Engineer: A binder at this site on Ribonuclease VapC from Microbacterium has to pair with an exposed strand edge, cover the hydrophobic patch beside it and accommodate the charges around both.

The target sequence is: MSAGAVLDASAAIEAVIGTEEWLGGDIFHAHAGLDIEVLSVLRRQAIHHRLPAHIAREALDAFSELEITRHPLRRLIPRVWMLRDEISAYDAGYVALAEALGVPLLTLDRRLAKSAARYCDVIVL

The starting minibinder, of 68 residues, is: MLPLAYQLLVRLLERAREVYGLKVDDRERTVTVRFRDQSGRVKEVEFFFPKAEDFDLAKRLVEEYKRQ

The two are predicted to dock like this:
Amino acid sequence: MSAGAVLDASAAIEAVIGTEEWLGGDIFHAHAGLDIEVLSVLRRQAIHHRLPAHIAREALDAFSELEITRHPLRRLIPRVWMLRDEISAYDAGYVALAEALGVPLLTLDRRLAKSAARYCDVIVL
Amino acid sequence: MLPLAYQLLVRLLERAREVYGLKVDDRERTVTVRFRDQSGRVKEVEFFFPKAEDFDLAKRLVEEYKRQ
């Protein structure tokens, strides 16, 4: 049914760290690469001391329990390739998914939002 | 049928503890909300509506909200 959105890694981390209460009850989607990307972001934040390591670990544990529907990347490849001149492959996967599902993309990245807005609704958190 | 981003904008306005700012940018087709969430934190969220039809709905919502 209804209300849904695609989360990129930044939005997924923000959702877990717990500050977007108005988004409760929605169905979240992401491509299959989300998990490694979240892991990479949180690792970098912890080793560069931007986030205490125990908070990063708690975020990972909570992320593992989030209900996010994963979609295979393989079905997105043709559209990701078509977007290659404007959007990196990492970002284009989320954009292509949001476009295909007809749902907004949630992100903290305003630069991505400006590029993605040609293809789908975007919400910058 | 209402676009999902519009529905999320409505929900944000309904669930926000206090709305401090509501800005429409016609050039970028965005609506920006500055608000206090239920935890008391002040936040800013920006909605991009690429379709003019959807953006027009969002603008009307903003106008109606401001009249309250």

How does it meet that surface?

Analyst: Every structure and binding outcome here is computed, and none is measured. The binder's third strand pairs with the target backbone at V122 and V124. Its first helix and its sheet gather around target W22 and I123, while charged side chains reach target E20, D26, R110 and K114. Each mutant is compared with the incumbent, the best design so far.

Engineer: How does F48->H, in the binder's third strand, change affinity for the target?

Analyst: It probably leaves predicted affinity unchanged, so the starting design stays the incumbent. Phenylalanine lies against target A113, K114, A117, V122 and V124. Histidine loses touch with K114 and V124 but keeps the rest, including the backbone hydrogen bond with V122. A smaller, more polar ring apparently covers enough of this surface.

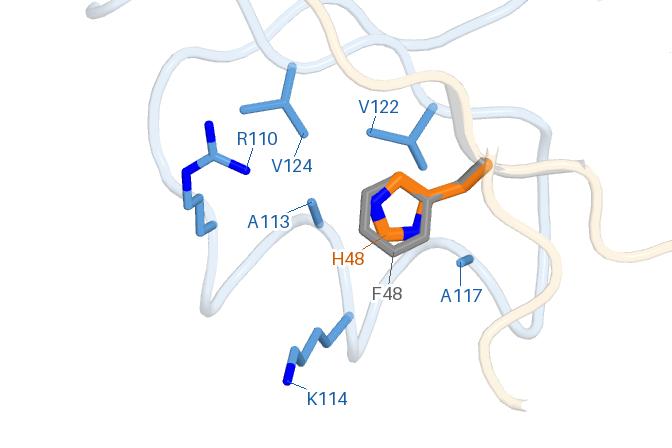
F48->H, with the old side chain gray, the new one orange, and target R110, A113, K114, A117, V122 and V124 blue. The close-ups each come from a single predicted structure, whose polar contacts are dashed; a bond that most other predictions lack is treated as absent in the text.

Engineer: How is the thermodynamic favourability of binding affected by F48->S?

Analyst: It is predicted to go down sharply, and F48 stays. Serine keeps the backbone bond with target V122 but touches only that residue, and binder S39 loses its hydrogen bond to target E21. Given the histidine result, the likely problem is that serine is too small to cover target A113 and A117.

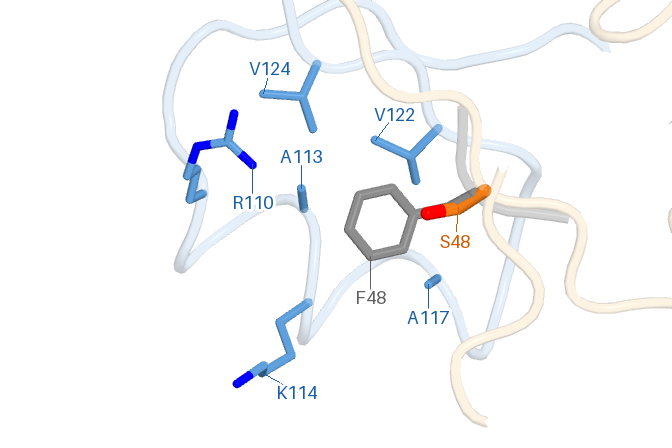
F48->S beside target A113, K114, A117, V122 and V124.

Engineer: Would the R11->Y mutant, altered in the first helix, outcompete the incumbent?

Analyst: No, it is predicted to lose by a wide margin. Binder R11 forms a salt bridge with target D26, which neutral tyrosine cannot replace. That may be the cause, but the mutant has no reliable modelled placement, so its contacts are unknown.

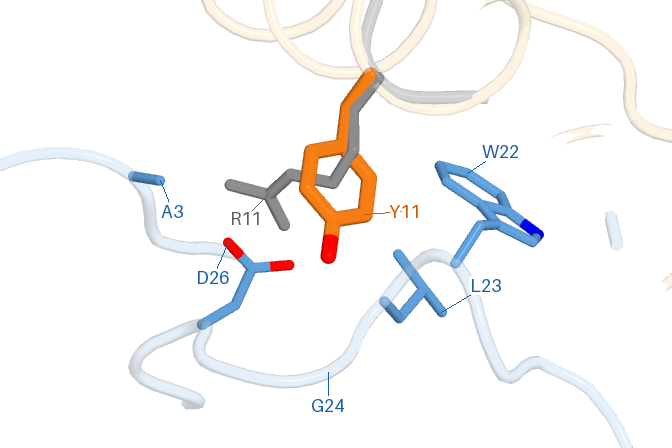
R11->Y laid onto the earlier design's pose, with target A3, W22, L23, G24 and D26.

Engineer: What does K43->Y, in the third strand, do to affinity?

Analyst: It probably lowers predicted affinity a great deal, so K43 is retained. The lysine hydrogen-bonds to the backbone of target T19 and pairs with target E20. This mutant also cannot be placed with confidence, so it is only an inference that the acidic loop favours a flexible, positive side chain.

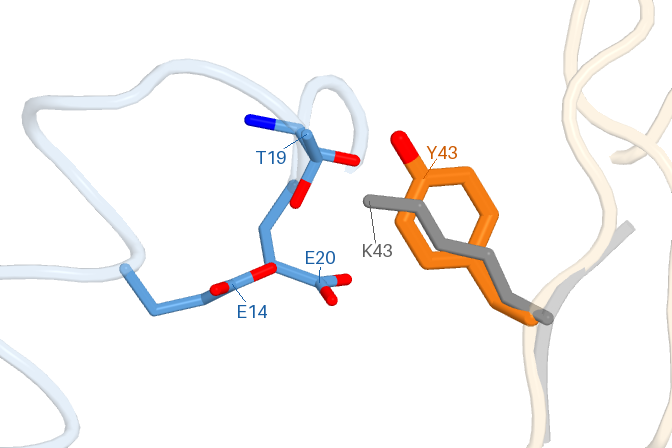
K43->Y superimposed on the earlier design's pose, with target E14, T19 and E20.

Engineer: How does the favourability of binding respond to L4->P, near the start of the first helix?

Analyst: It goes up greatly in the prediction, and this mutant becomes the incumbent. Leucine rests on target V103 and P104, whereas proline sits against A3 and V103. Elsewhere, binder R41 gains a salt bridge with target E21. These modest shifts do not clearly explain so large a gain.

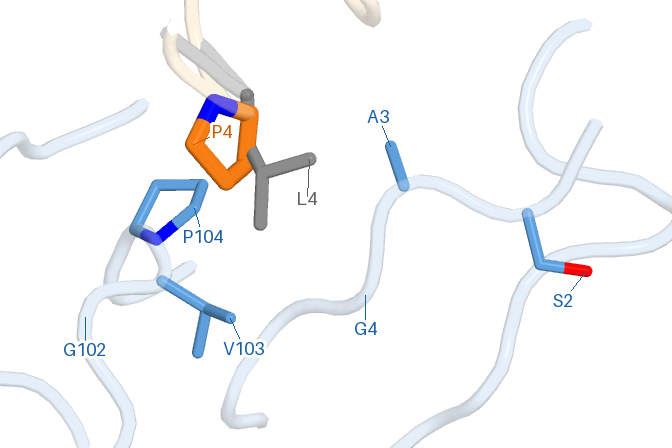
L4->P among target S2, A3, G4, G102, V103 and P104.

Engineer: With P4 carried forward, would D37->T in the second strand outcompete the incumbent?

Analyst: Plausibly not; they look evenly matched in the model, and D37 stays. The aspartate sits close to target E21, a like charge, while threonine makes no lasting target contact. However, binder S39 loses its hydrogen bond to E21 and binder R41 its salt bridge, although binder R15 gains a bond to that residue's backbone. The losses may offset any relief from repulsion.

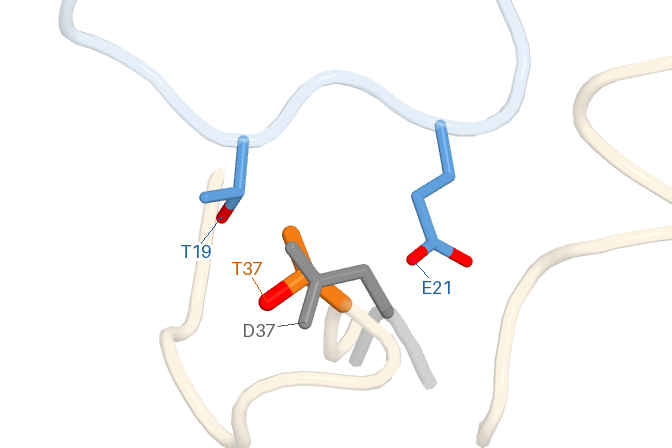
D37->T with target T19 and E21.

Engineer: How does R11->Y change affinity now that the binder carries P4?

Analyst: It probably lowers it steeply, by the prediction, and R11 stays. Here arginine bonds to the backbone of target M1, leans on W22 and pairs with D26. Tyrosine touches target W22 and L23 and bonds to the G24 backbone, but has no salt bridge. Binder R15 and R41 also lose polar links. Aromatic contact seems a poor substitute for the charge pair.

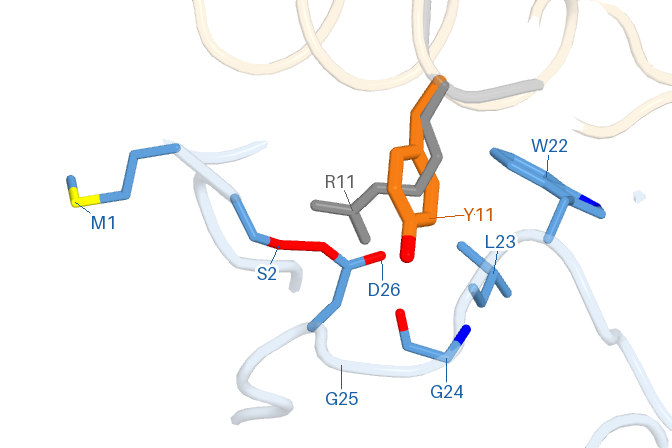
R11->Y near target M1, W22, L23, G24 and D26.

Engineer: How is binding favourability affected by P50->K, in the loop after the third strand?

Analyst: It is predicted to go up, making this mutant the incumbent. Proline contacts target A117, C120 and D121. Lysine extends along target R118, Y119 and C120, and its backbone hydrogen-bonds to D121. Proline has no amide hydrogen to donate, so freeing that group plausibly helps, as may the longer reach. Binder E28 also gains a salt bridge with target K114.

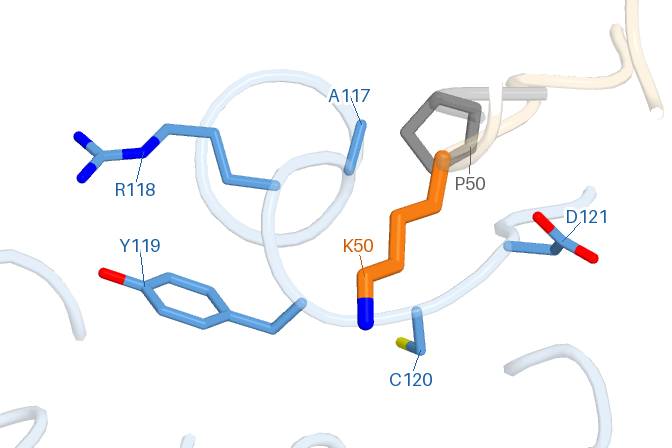
P50->K beside target A117, R118, Y119, C120 and D121.

Engineer: The incumbent now carries P4 and K50. Would the P4->W mutant outcompete it?

Analyst: Plausibly not; their predicted binding is about equal, so P4 remains. Proline here touches only target V103, while tryptophan spreads over S2, A3, V103 and P104. The wider coverage brings no evident benefit. Since such different residues do equally well, proline's rigidity alone is unlikely to explain its advantage over leucine.

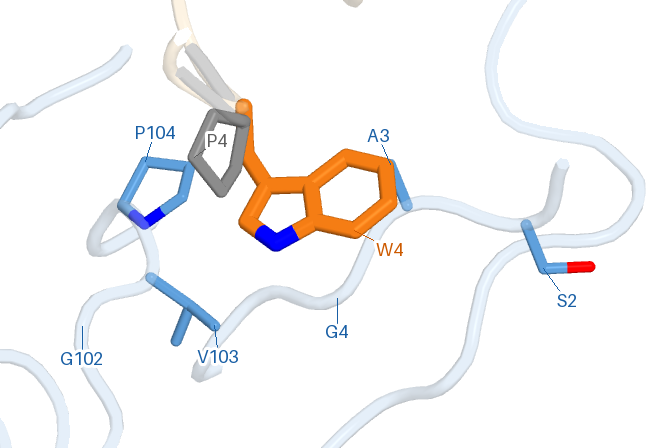
P4->W with target S2, A3, V103 and P104.

Engineer: How does E44->Q, in the third strand, alter affinity?

Analyst: Predicted affinity is probably unchanged, and E44 stays. Either side chain only grazes target V124 and L125, so the charge presumably has little to act on. Binder F48 loses contact with target K114 without apparent cost.

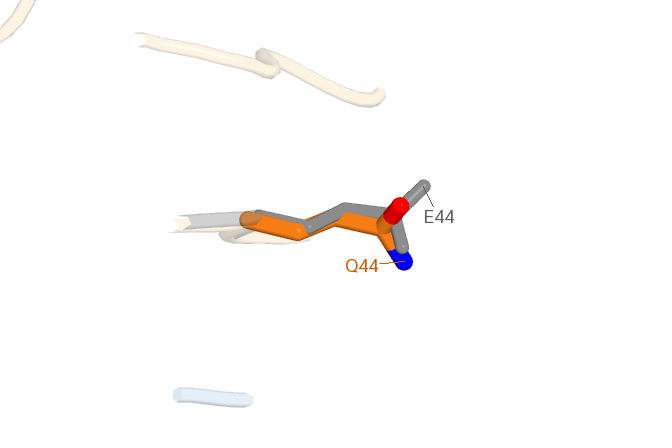
E44->Q, with no target residue close enough to be drawn.

Engineer: What happens to the favourability of binding with R15->L, in the first helix?

Analyst: It is computed to be essentially unaffected, so the incumbent stands. Arginine lies against target W22 and hydrogen-bonds to the backbones of W22 and G24. Leucine keeps only the nonpolar contact, amid small shifts elsewhere. Covering W22 may matter more at this position than making those bonds.

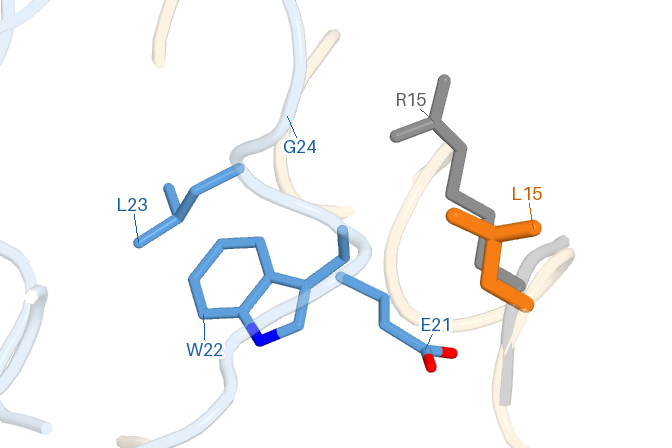
R15->L beside target E21, W22, L23 and G24.

Engineer: Would F48->H outcompete the incumbent when made alongside P4 and K50?

Analyst: Plausibly not; the prediction is again a tie, and F48 stays. Histidine keeps target A113 and V122 and the backbone pairing, but gives up R110, K114, A117 and V124. Binder E28 also loses its salt bridges with target R110 and K114, which suggests that these links are dispensable here.

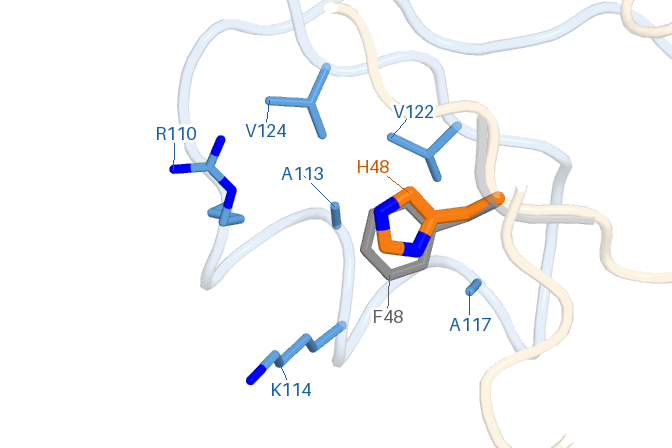
F48->H with target R110, A113, K114, A117, V122 and V124.

Engineer: How does F47->Y, next door in the strand, change affinity?

Analyst: It probably leaves modelled affinity where it is, so F47 remains. Phenylalanine touches target W22 and I123, and tyrosine keeps only I123. Binder R15 gains a bond to the target E21 backbone. The added hydroxyl seems tolerated, though it finds no hydrogen-bond partner on the target.

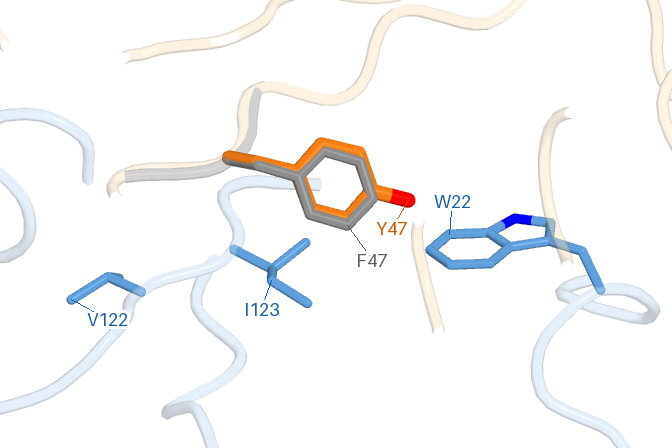
F47->Y near target W22, V122 and I123.

Engineer: How is thermodynamic favourability affected by L8->F, in the first helix?

Analyst: It is expected to stay about the same, and L8 is kept. Leucine already meets target A3, W22 and I123. Phenylalanine adds target G4, A5, L23, D26 and P104. Perhaps leucine already buries the useful part of the patch, but the contacts alone do not explain the tie.

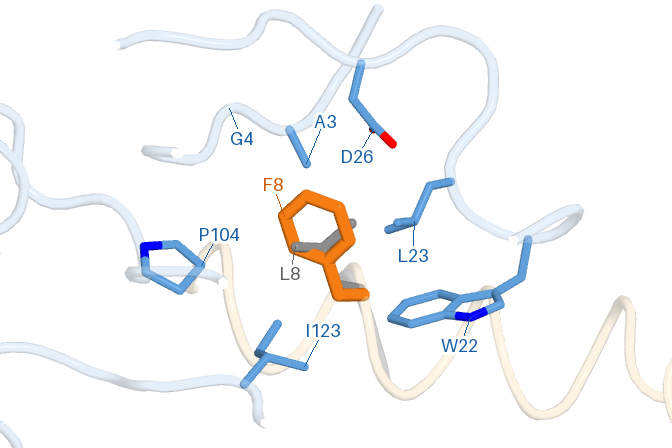
L8->F among target A3, G4, W22, L23, D26, P104 and I123.

Engineer: Back in the third strand, would the F47->M mutant outcompete the incumbent?

Analyst: Plausibly not; they are modelled as evenly matched, so F47 stays. Methionine reaches target W22 and I123 just as phenylalanine does, while binder R11 and E28 each give up a polar link. Together with tyrosine, this suggests that a large, mostly nonpolar side chain serves here, with or without a ring.

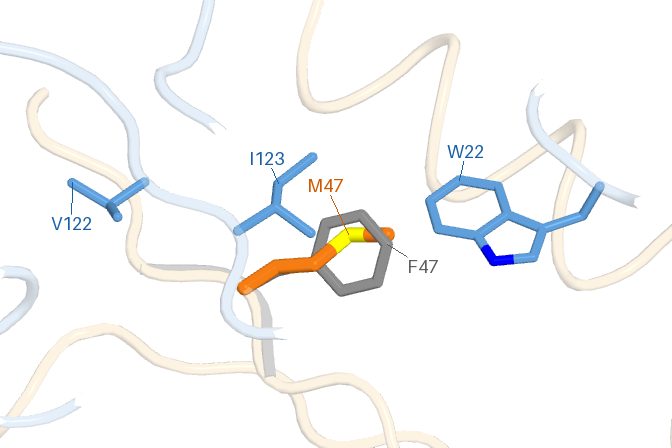
F47->M with target W22, V122 and I123.

Engineer: What does K50->R, in the loop, do to affinity?

Analyst: Probably little, by the prediction, and K50 remains. Arginine keeps the contacts with target R118, Y119 and C120, preserves the backbone bond to D121 and adds A117. Both residues offer a long, positive side chain and a free backbone amide, so the comparison cannot separate those features.

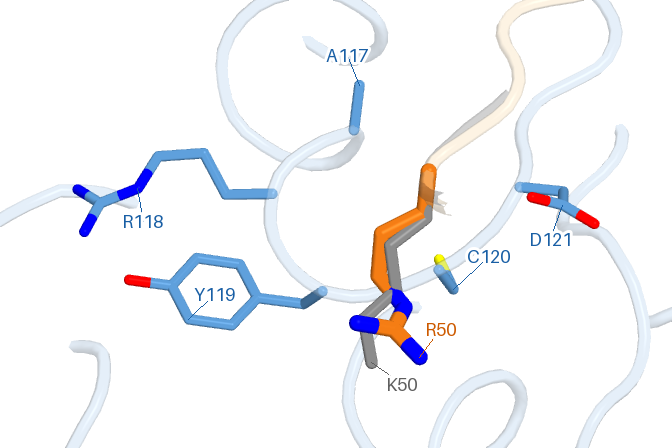
K50->R beside target A117, R118, Y119, C120 and D121.

Engineer: How does binding favourability respond to F48->Y?

Analyst: It is predicted to be about the same, and the incumbent keeps F48. Tyrosine retains the strand pairing and covers target A113, K114, A117, V122 and V124. Target R110 loses contact with both this ring and binder E28. Every ring tried here does comparably and serine does far worse, which points to flat bulk as the useful property.

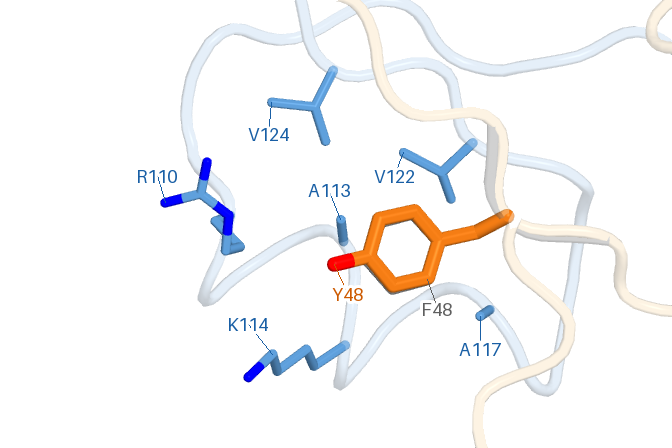
F48->Y near target R110, A113, K114, A117, V122 and V124.

Engineer: Would A5->Q, in the first helix, outcompete the incumbent?

Analyst: Plausibly not; predicted binding is similar, and A5 stays. Alanine nestles against target P104 and D121. Glutamine touches target D121 and I123 and bonds to the V122 backbone, while binder L8 picks up P104. The new bond may only repay the cost of ordering glutamine and stripping away its water.

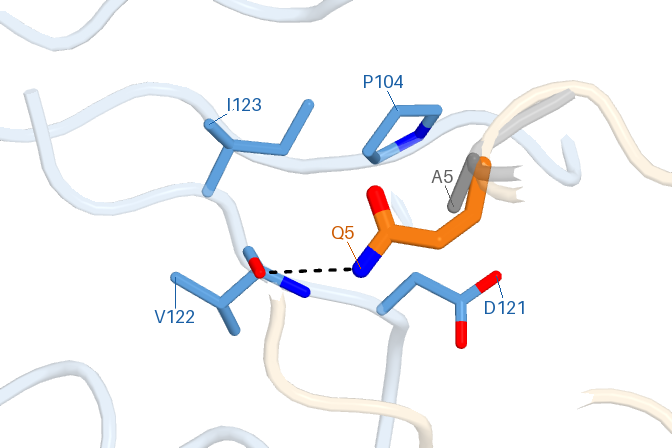
A5->Q with target P104, D121, V122 and I123.

Engineer: Which design ranks highest overall?

Analyst: The one carrying L4->P + P50->K. It is predicted to bind far better than the start, and its interface is modelled with confidence.

Its sequence is: MLPPAYQLLVRLLERAREVYGLKVDDRERTVTVRFRDQSGRVKEVEFFFKKAEDFDLAKRLVEEYKRQ

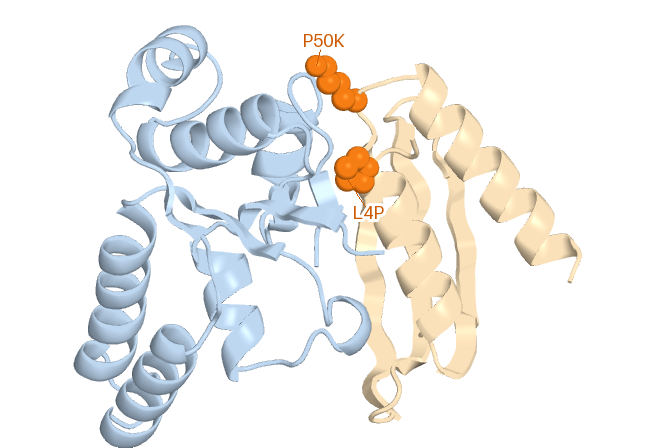
The whole final complex, with the target pale blue, the binder pale orange and the side chains from L4->P + P50->K as orange spheres.

Engineer: So what does this target want from a binder?

Analyst: The predictions favour backbone pairing from binder E46 and F48 to target V124 and V122, beside a nonpolar cluster of binder L8, L12, F35, V45 and F47 around target W22. For L12, F35, V45 and E46, the evidence is contacts alone. Binder position 48 does well with a ring, whether F, Y or H. Position 47 accepts F, Y or M, position 8 accepts L or F, and position 15 accepts R or L.

Around that core, they favour binder R11 facing target D26 and binder K43 facing target E20. Binder position 50 does better with K or R, whose backbone can bond to target D121, and position 4 with P or W than with leucine.

They argue against serine at binder position 48, tyrosine in place of the positive charges at 11 and 43, and proline at 50. Simply touching more of the target, as the larger side chains at 5 and 8 do, brings no predicted gain.